The target is an ArsR/SmtB family transcription factor from the Rhizobium/Agrobacterium group.

Target sequence: MRLDGQTISNAATLLSAMENPKRLVILQILLEGEMPVGQLSQKVGLSQSALSQHLSKLRSAKLVQTRRDAQTIYYFSHSEAVRRLLATLEEIFVERPAVRLSNSVQ

Starting nanobody (VHH), numbered sequentially along the chain: QLQLVESGGGLVQAGGSMRLSCAASGSISTDSMGWHRQAPGKQRELVAAIGLIKTDYDDSVKGRFTISRDNTKNTVYLQMNSLKVEDTAVYYCARLSFLSYRPLYWGQGTQVTVSS

Folding the sequences together gives this model.
């Protein structure tokens, strides 16, 4: 398979945005349904400022979107690329438990 | 893989209630979980699923059964009300794939028998 320069750049941007354990969980939640920032902060166990930094990275990579309802901002994700990548990671690590990355760099 | 252990099954009269529990050996806070059942001679079928933020039910149990979880106890519950003889089955707790709810692995099951 040959990737052109733009495709390589897009893939690297996607992977860089997803490479963090908290951002993976945030994406899982937001693919299932939308959530206000305050609820999301509690759900993932992050301060709102730490969550804001993660959400900024995800927004910049266009992996999450927002909508406003009155004074509440909801986050969600409709990214098919993220959905497919997360499903593949689940296949690798959950469905095929013989694949283990013990002591991997994080 | 988490170990999943179901409990709470037994014999109950039609119209009665029962609560099943599924204790997991570790955190389930980021998992999709579900209850399936298998009646004699039938295929195992999804009864209820709980995702990170949503729940889903088979039409045959909607309004009668409630799935819930307590992440601090790593436990999933199935509250079953208005039980019918056709609810008789072995009930299995399962970890589900996060969006498709395809069962990935199971507990050993607990028998529920509803008598008329």
């Amino acid at each position: 398979m040959r990737l052109d320069g733009q495709t390589i750049s897009n893939a690297a941007t996607l992977l860089s945005a997803m490479e963090n354990p908290k951002r993976l969980v945030i994406l899982q939640i937001l693919l299932e349904g939308e959530m206000p920032v305050g609820q999301l902060s509690q759900k993932v166990g992050l301060s709102q400022s730490a969550l804001s930094q993660h959400l900024s990275k995800l927004r910049s990579a266009k992996l999450v979107q927002t909508r406003r309802d009155a004074q509440t901002i909801y986050y969600f994700s409709h990214s098919e690329a993220v959905r497919r990548l997360l499903a593949t990671l689940e296949e690798i690590f959950v469905e095929r438990p013989a694949v283990r990355l013990s002591n991997s760099v994080q | 893989q988490l170990q999943l252990v179901e409990s709470g099954g037994g014999l109950v009269q039609a119209g009665g209630s029962m609560r099943l529990s599924c204790a997991a050996s570790g955190s389930i806070s980021t998992d999709s979980m579900g209850w399936h059942r298998q009646a004699p001679g039938k295929q195992r079928e999804l009864v209820a699923a709980i995702g990170l933020i949503k729940t889903d039910y088979d039409d045959s149990v909607k309004g009668r059964f409630t799935i819930s979880r307590d992440n601090t106890k790593n436990t999933v519950y199935l509250q079953m009300n208005s039980l019918k003889v056709e609810d008789t089955a072995v009930y299995y707790c399962a970890r589900l794939s996060f969006l498709s709810y395809r069962p990935l692995y199971w507990g050993q099951g607990t028998q529920v028998t509803v008598s008329s």

None of these binders was made or tested; structures and binding effects alike are computed.

## Design 1

The substitutions are L52→V + I53→V + L99→N. In the binder's CDR2, L52 rests against target Q28 and I29, and I53 against target E32, G33 and M35. In CDR3, L99 touches target R83. Hypothetically, would these changes make binding worse or better?

Better, by prediction, so this becomes the parent, the design on which further substitutions are made. V52 lies against target I29 and K43, V53 gives up M35, and both keep their backbone hydrogen bonds to E32. Binder N99 hydrogen-bonds to target R83 and binder S97 to target E90, while binder F98 gains A87 and E90. A compact valine and a polar partner for arginine may both help, but their effects cannot be separated.

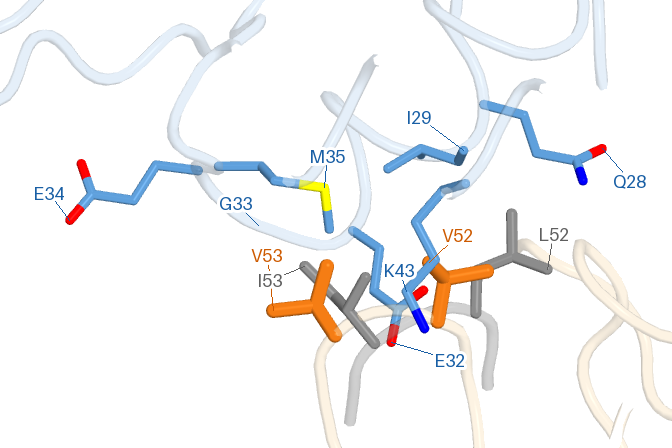
I53→V and L52→V near target Q28, I29, E32, M35 and K43, with old side chains gray, new ones orange and target residues blue. Dashes in these pictures mark polar contacts in a single prediction; the text goes by what most predictions agree on, which may be fewer bonds.

## Design 2

In CDR1, T30 touches target V25, and its backbone hydrogen-bonds to target Q28. Binder V53 sits against target E32 and G33. Is T30→L + V53→I predicted to strengthen or weaken binding?

It is predicted to strengthen it, and both substitutions carry forward. L30 keeps threonine's contacts and I53 regains target M35, although binder F98 stops leaning on E90. Extra hydrocarbon beside the target's nonpolar V25 and M35 is a plausible reason.

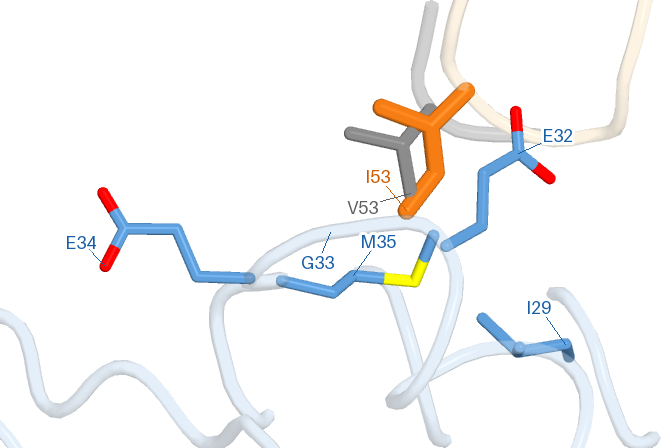
V53→I beside target I29, E32, G33 and M35.

## Design 3

In CDR3, S97 hydrogen-bonds to target E90, while N99 now simply rests on target R83. A quick check on S97→E + N99→S: gain, loss or wash?

A large predicted loss, so the parent stays. The binder cannot be placed reliably, leaving its new contacts unknown. A glutamate facing target E90 may turn a hydrogen bond into repulsion.

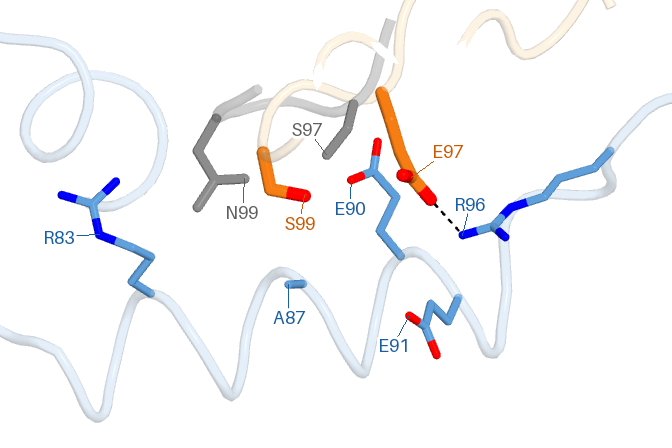
N99→S and S97→E near target R83, A87 and E90.

## Design 4

Binder L30 touches target V25 and bonds through its backbone to Q28; binder V52 lies against target I29 and K43. Would you expect L30→T + V52→L to bind less or more avidly than the parent?

Much less avidly, by prediction, and the parent is kept. T30 retains only V25. L52 reaches target Q28 and trades packing against K43 for a backbone hydrogen bond. Binder F98 loses its own contact with Q28, which suggests that the longer leucine crowds its neighbors.

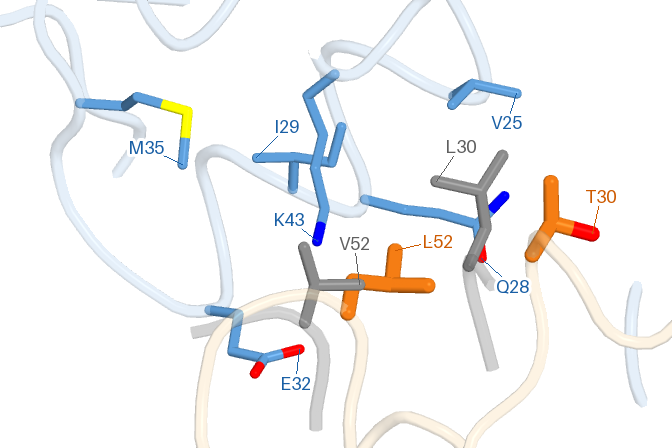
V52→L and L30→T among target V25, Q28, I29 and K43.

## Design 5

Again, binder L30 meets target V25 and Q28, and binder V52 meets target I29, E32 and K43. Does L30→I + V52→L strengthen binding?

No, predicted binding gets far weaker, and neither is retained. L52 again reaches target Q28 while binder I30 and F98 lose it, though binder I53 gains I29. Keeping position 30 hydrophobic does not rescue the design, so suspicion falls on the shared leucine.

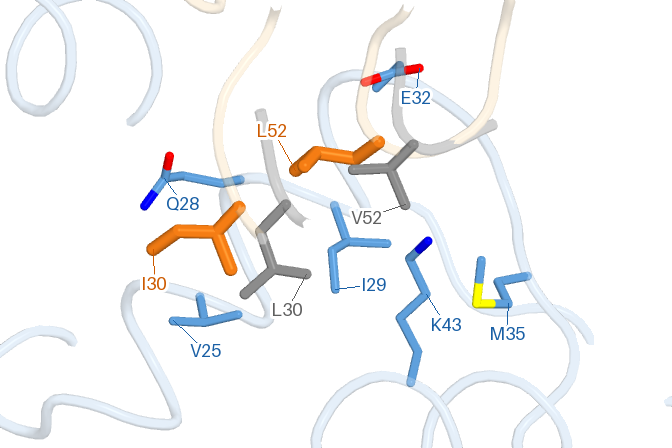
V52→L and L30→I among target V25, Q28, I29 and K43.

## Design 6

Binder F98 nestles against target Q28, L86 and A87, with a backbone hydrogen bond to E90. Its neighbor N99 touches target R83. Hypothetically, would F98→V + N99→D make binding worse or better?

Far worse in the prediction, with no dependable bound arrangement, so the parent stands. Aspartate might suit target R83, but valine probably cannot span the surface that the ring covers.

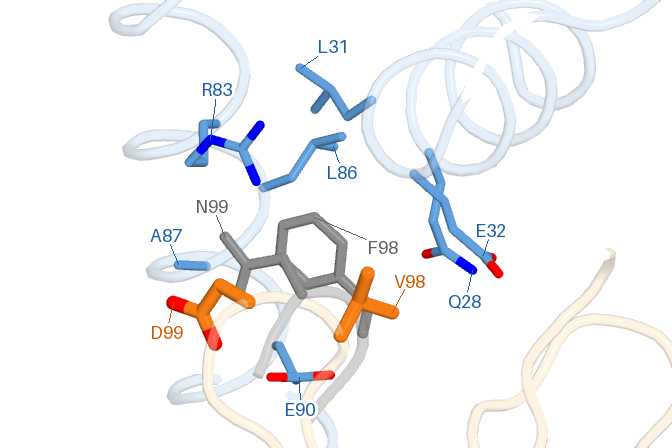
F98→V and N99→D overlaid on the parent's pose, near target Q28, R83, L86 and A87.

## Design 7

Binder L30 contacts target V25 and Q28, whereas S100 in CDR3 has no lasting partner. Is L30→Y + S100→D predicted to strengthen or weaken binding?

It is predicted to strengthen it, making this the new parent. Y30 keeps the old contacts, extends to target I29 and V44, and hydrogen-bonds to the backbone of K43. Binder F98 regains packing against target E90, and binder N99 reaches A87. Tyrosine seems to suit this patch, offering a ring for nonpolar side chains and a hydroxyl for exposed backbone. D100 finds no steady partner, though an indirect contribution remains possible.

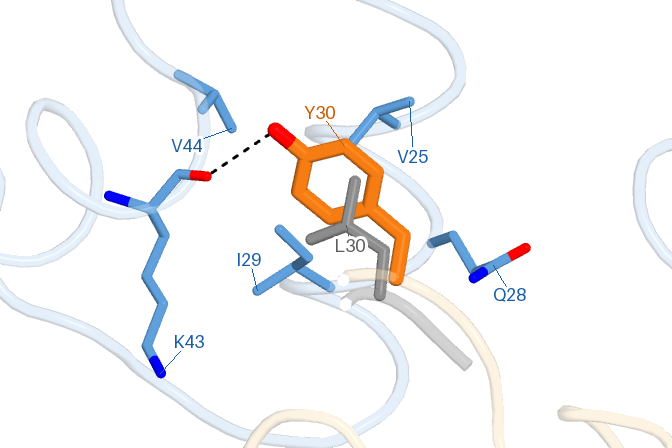
L30→Y beside target V25, Q28, I29, K43 and V44.

## Design 8

Binder V52 rests on target I29 and K43, and binder N99 on target R83 and A87. Is V52→L + N99→F a gain, a loss or a wash?

A large predicted loss, leaving the parent in place. L52 reaches target Q28, and F99 adds L86 and E90. However, binder Y30 loses I29 and binder F98 loses A87. The larger side chains may win contacts at their neighbors' expense.

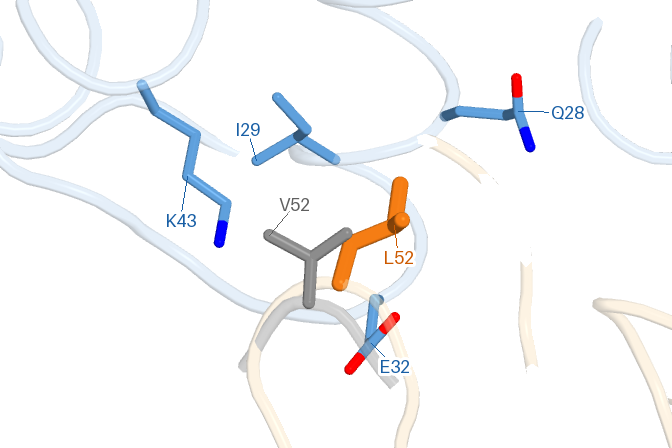
V52→L beside target Q28, I29, E32 and K43.

## Design 9

Binder Y30 covers target V25, I29 and V44 and bonds to Q28 and K43; binder V52 shares I29 and K43. Would you say Y30→T + V52→L binds less or more avidly than the parent?

Far less avidly, as modelled, so both are dropped. T30 only grazes target V25 and Q28, while L52 again meets Q28. Binder S97 loses its bond to E90, and binder N99 leaves A87. Threonine is probably too short to replace the ring, which may compound any crowding by leucine.

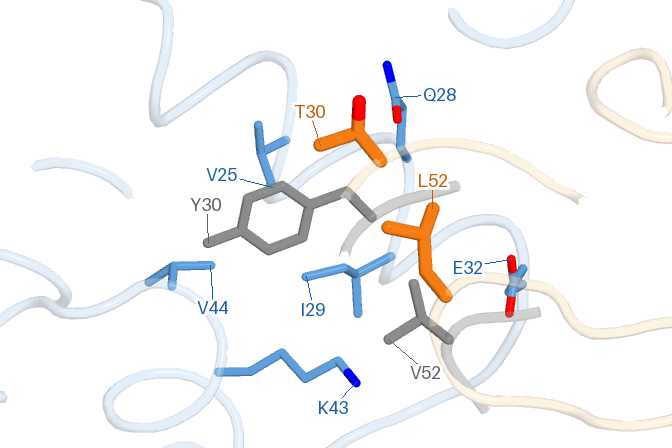
V52→L and Y30→T near target V25, Q28, I29, K43 and V44.

## Design 10

In CDR3, S97 hydrogen-bonds to target E90, and L104 lies along target E90, V94 and E95. Does S97→G + L104→D strengthen binding?

No, predicted binding gets much weaker, and the parent remains. No trustworthy complex emerges to explain why. Still, glycine removes a hydroxyl, and aspartate brings a negative charge toward the target's glutamates, so either could hurt.

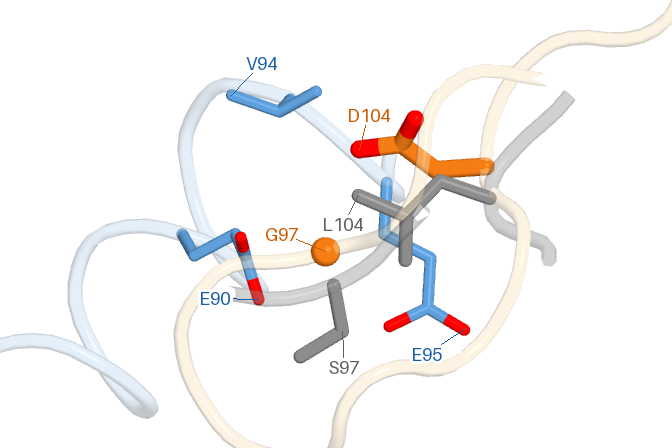
L104→D and S97→G overlaid on the parent's pose, near target E90, V94 and E95.

## Design 11

Binder I53 touches target I29, E32, G33 and M35. Binder F98 touches target Q28, L86, A87 and E90, and binder L104 spans target E90, V94 and E95. Would I53→V + F98→L + L104→Y make binding worse or better?

Much worse, by prediction, and none carries forward. V53 loses target I29 and M35, L98 loses A87, and Y104 loses E90. Binder K54 and S97 also give up hydrogen bonds, and binder R95 leaves V94. Shape appears to matter as well as hydrophobicity, though no single substitution can be blamed.

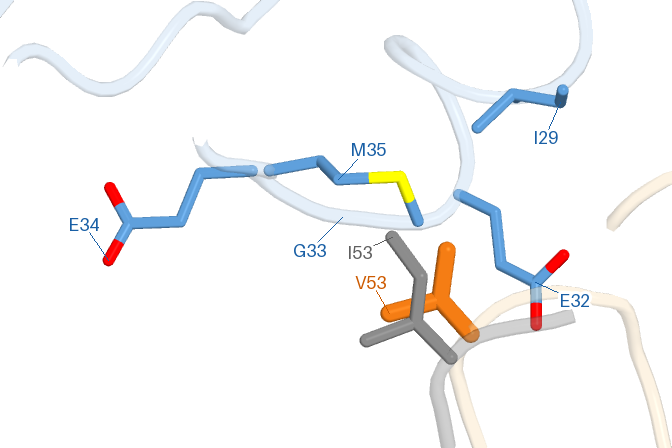
I53→V beside target I29, E32, G33 and M35.

## Design 12

The parent's V52 sits against target I29 and K43, and its N99 against target R83 and A87. Is V52→L + N99→L predicted to strengthen or weaken binding?

It is predicted to weaken it greatly, so the parent holds. L99 keeps asparagine's partners, while L52 reaches target Q28 and binder Y30 again loses I29. This fits crowding at position 52, although such modest contact changes hardly explain so large a drop.

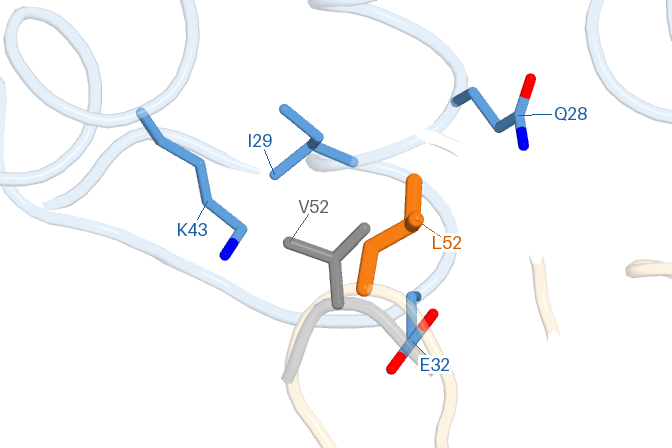
V52→L near target Q28, I29, E32 and K43.

## Design 13

Binder I53 covers target I29 and the loop around G33 and M35, while binder F98 bridges target Q28 and the helix bearing L86, A87 and E90. A quick check on I53→R + F98→V: gain, loss or wash?

A heavy predicted loss, with no reliable placement, and the parent is unchanged. Arginine may fit poorly between target I29 and M35, and valine again removes the bridging ring.

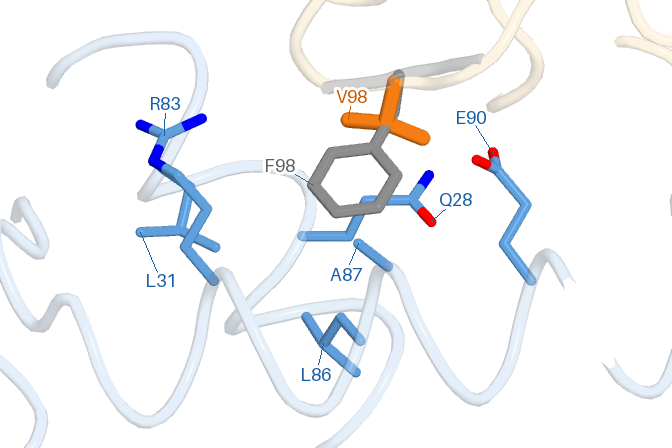
F98→V overlaid on the parent's pose, near target Q28, L86, A87 and E90.

## Design 14

In CDR3, R95 leans on target V94, and R102 forms a salt bridge with target E95. May I ask whether R95→S + R102→K binds less or more avidly than the parent?

Far less avidly, according to the prediction, so neither is kept. The bound geometry is uncertain. Serine may be too short to reach V94, and lysine, though still positive, may not reproduce arginine's pairing with glutamate.

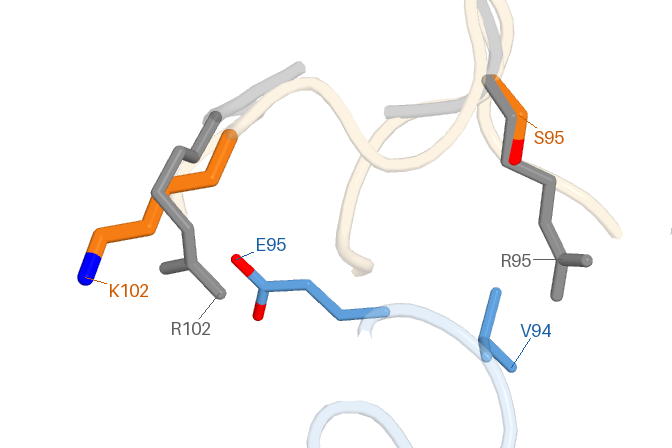
R102→K and R95→S overlaid on the parent's pose, beside target V94 and E95.

## Design 15

Binder F98 sits among target Q28, L86, A87 and E90, with binder N99 against target R83 and A87. Does F98→Y + N99→Q strengthen binding?

No, computed binding gets far weaker, and the parent stays. Without a credible complex, the cause is unclear. Each substitution lengthens its side chain only a little, so this site may have little spare room.

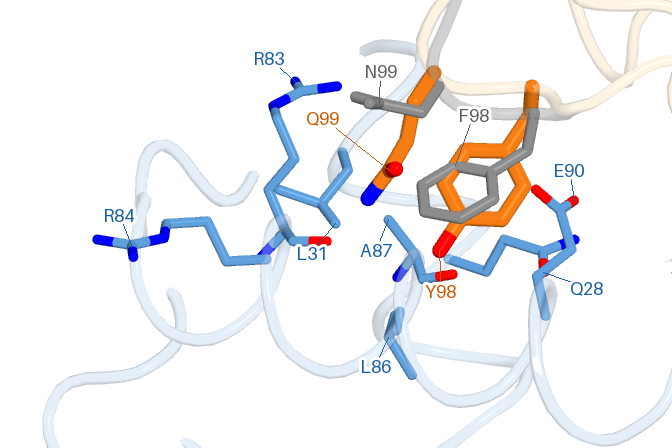
F98→Y and N99→Q overlaid on the parent's pose, near target Q28, L31, R83, L86 and A87.

## Design 16

In CDR2, G51 just brushes target E32, while K54 both rests against it and hydrogen-bonds to it. Binder F98 touches target Q28, L86, A87 and E90. Hypothetically, would G51→E + K54→R + F98→Y make binding worse or better?

Far worse, by prediction, with no settled position on the target, so the parent is retained. Binder E51 could crowd or repel target E32. Tyrosine at 98 is also suspect again, perhaps because its hydroxyl has nowhere to go.

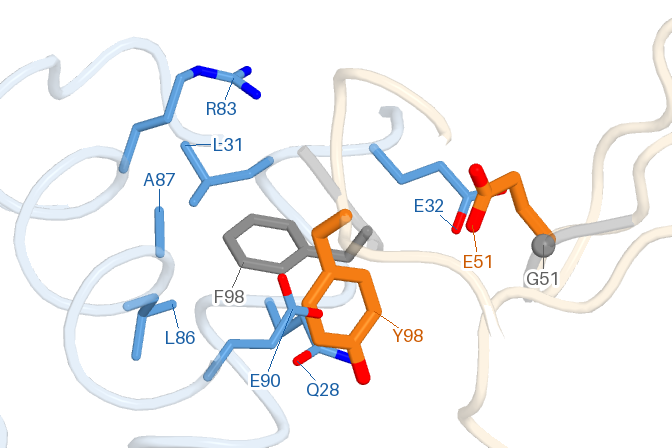
F98→Y and G51→E overlaid on the parent's pose, near target Q28, L31, E32 and L86.

## What the target asks of a binder

Design 7 is the best overall, predicted to bind far better than the start, with a confidently modelled interface. It carries T30→Y + L52→V + L99→N + S100→D.

Final sequence: QLQLVESGGGLVQAGGSMRLSCAASGSISYDSMGWHRQAPGKQRELVAAIGVIKTDYDDSVKGRFTISRDNTKNTVYLQMNSLKVEDTAVYYCARLSFNDYRPLYWGQGTQVTVSS

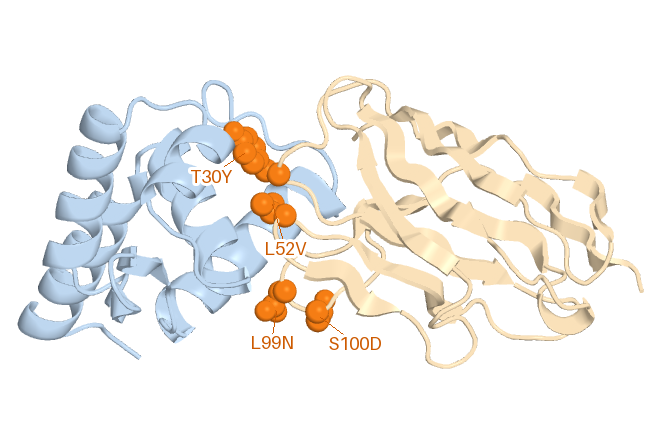
The final complex, with the target pale blue, the binder pale orange and side chains that differ from the start as orange spheres.

In CDR1 and CDR2, the predictions favor tyrosine at 30 over target V25, I29 and V44, a compact valine at 52, and isoleucine at 53 reaching target M35. The backbone of binder residues 52 to 54 holds target E32.

In CDR3, they favor a small hydrogen-bond donor at 97 for target E90, phenylalanine at 98, and a modest polar asparagine at 99 beside target R83. Binder R95, R102 and L104 supply packing and a salt bridge around target V94 and E95.

The predictions disfavor designs with leucine at 52, any tested replacement of F98, or acidic side chains at 51, 97 or 104, near the target's glutamates. Because substitutions always come in combination, each preference is an inference.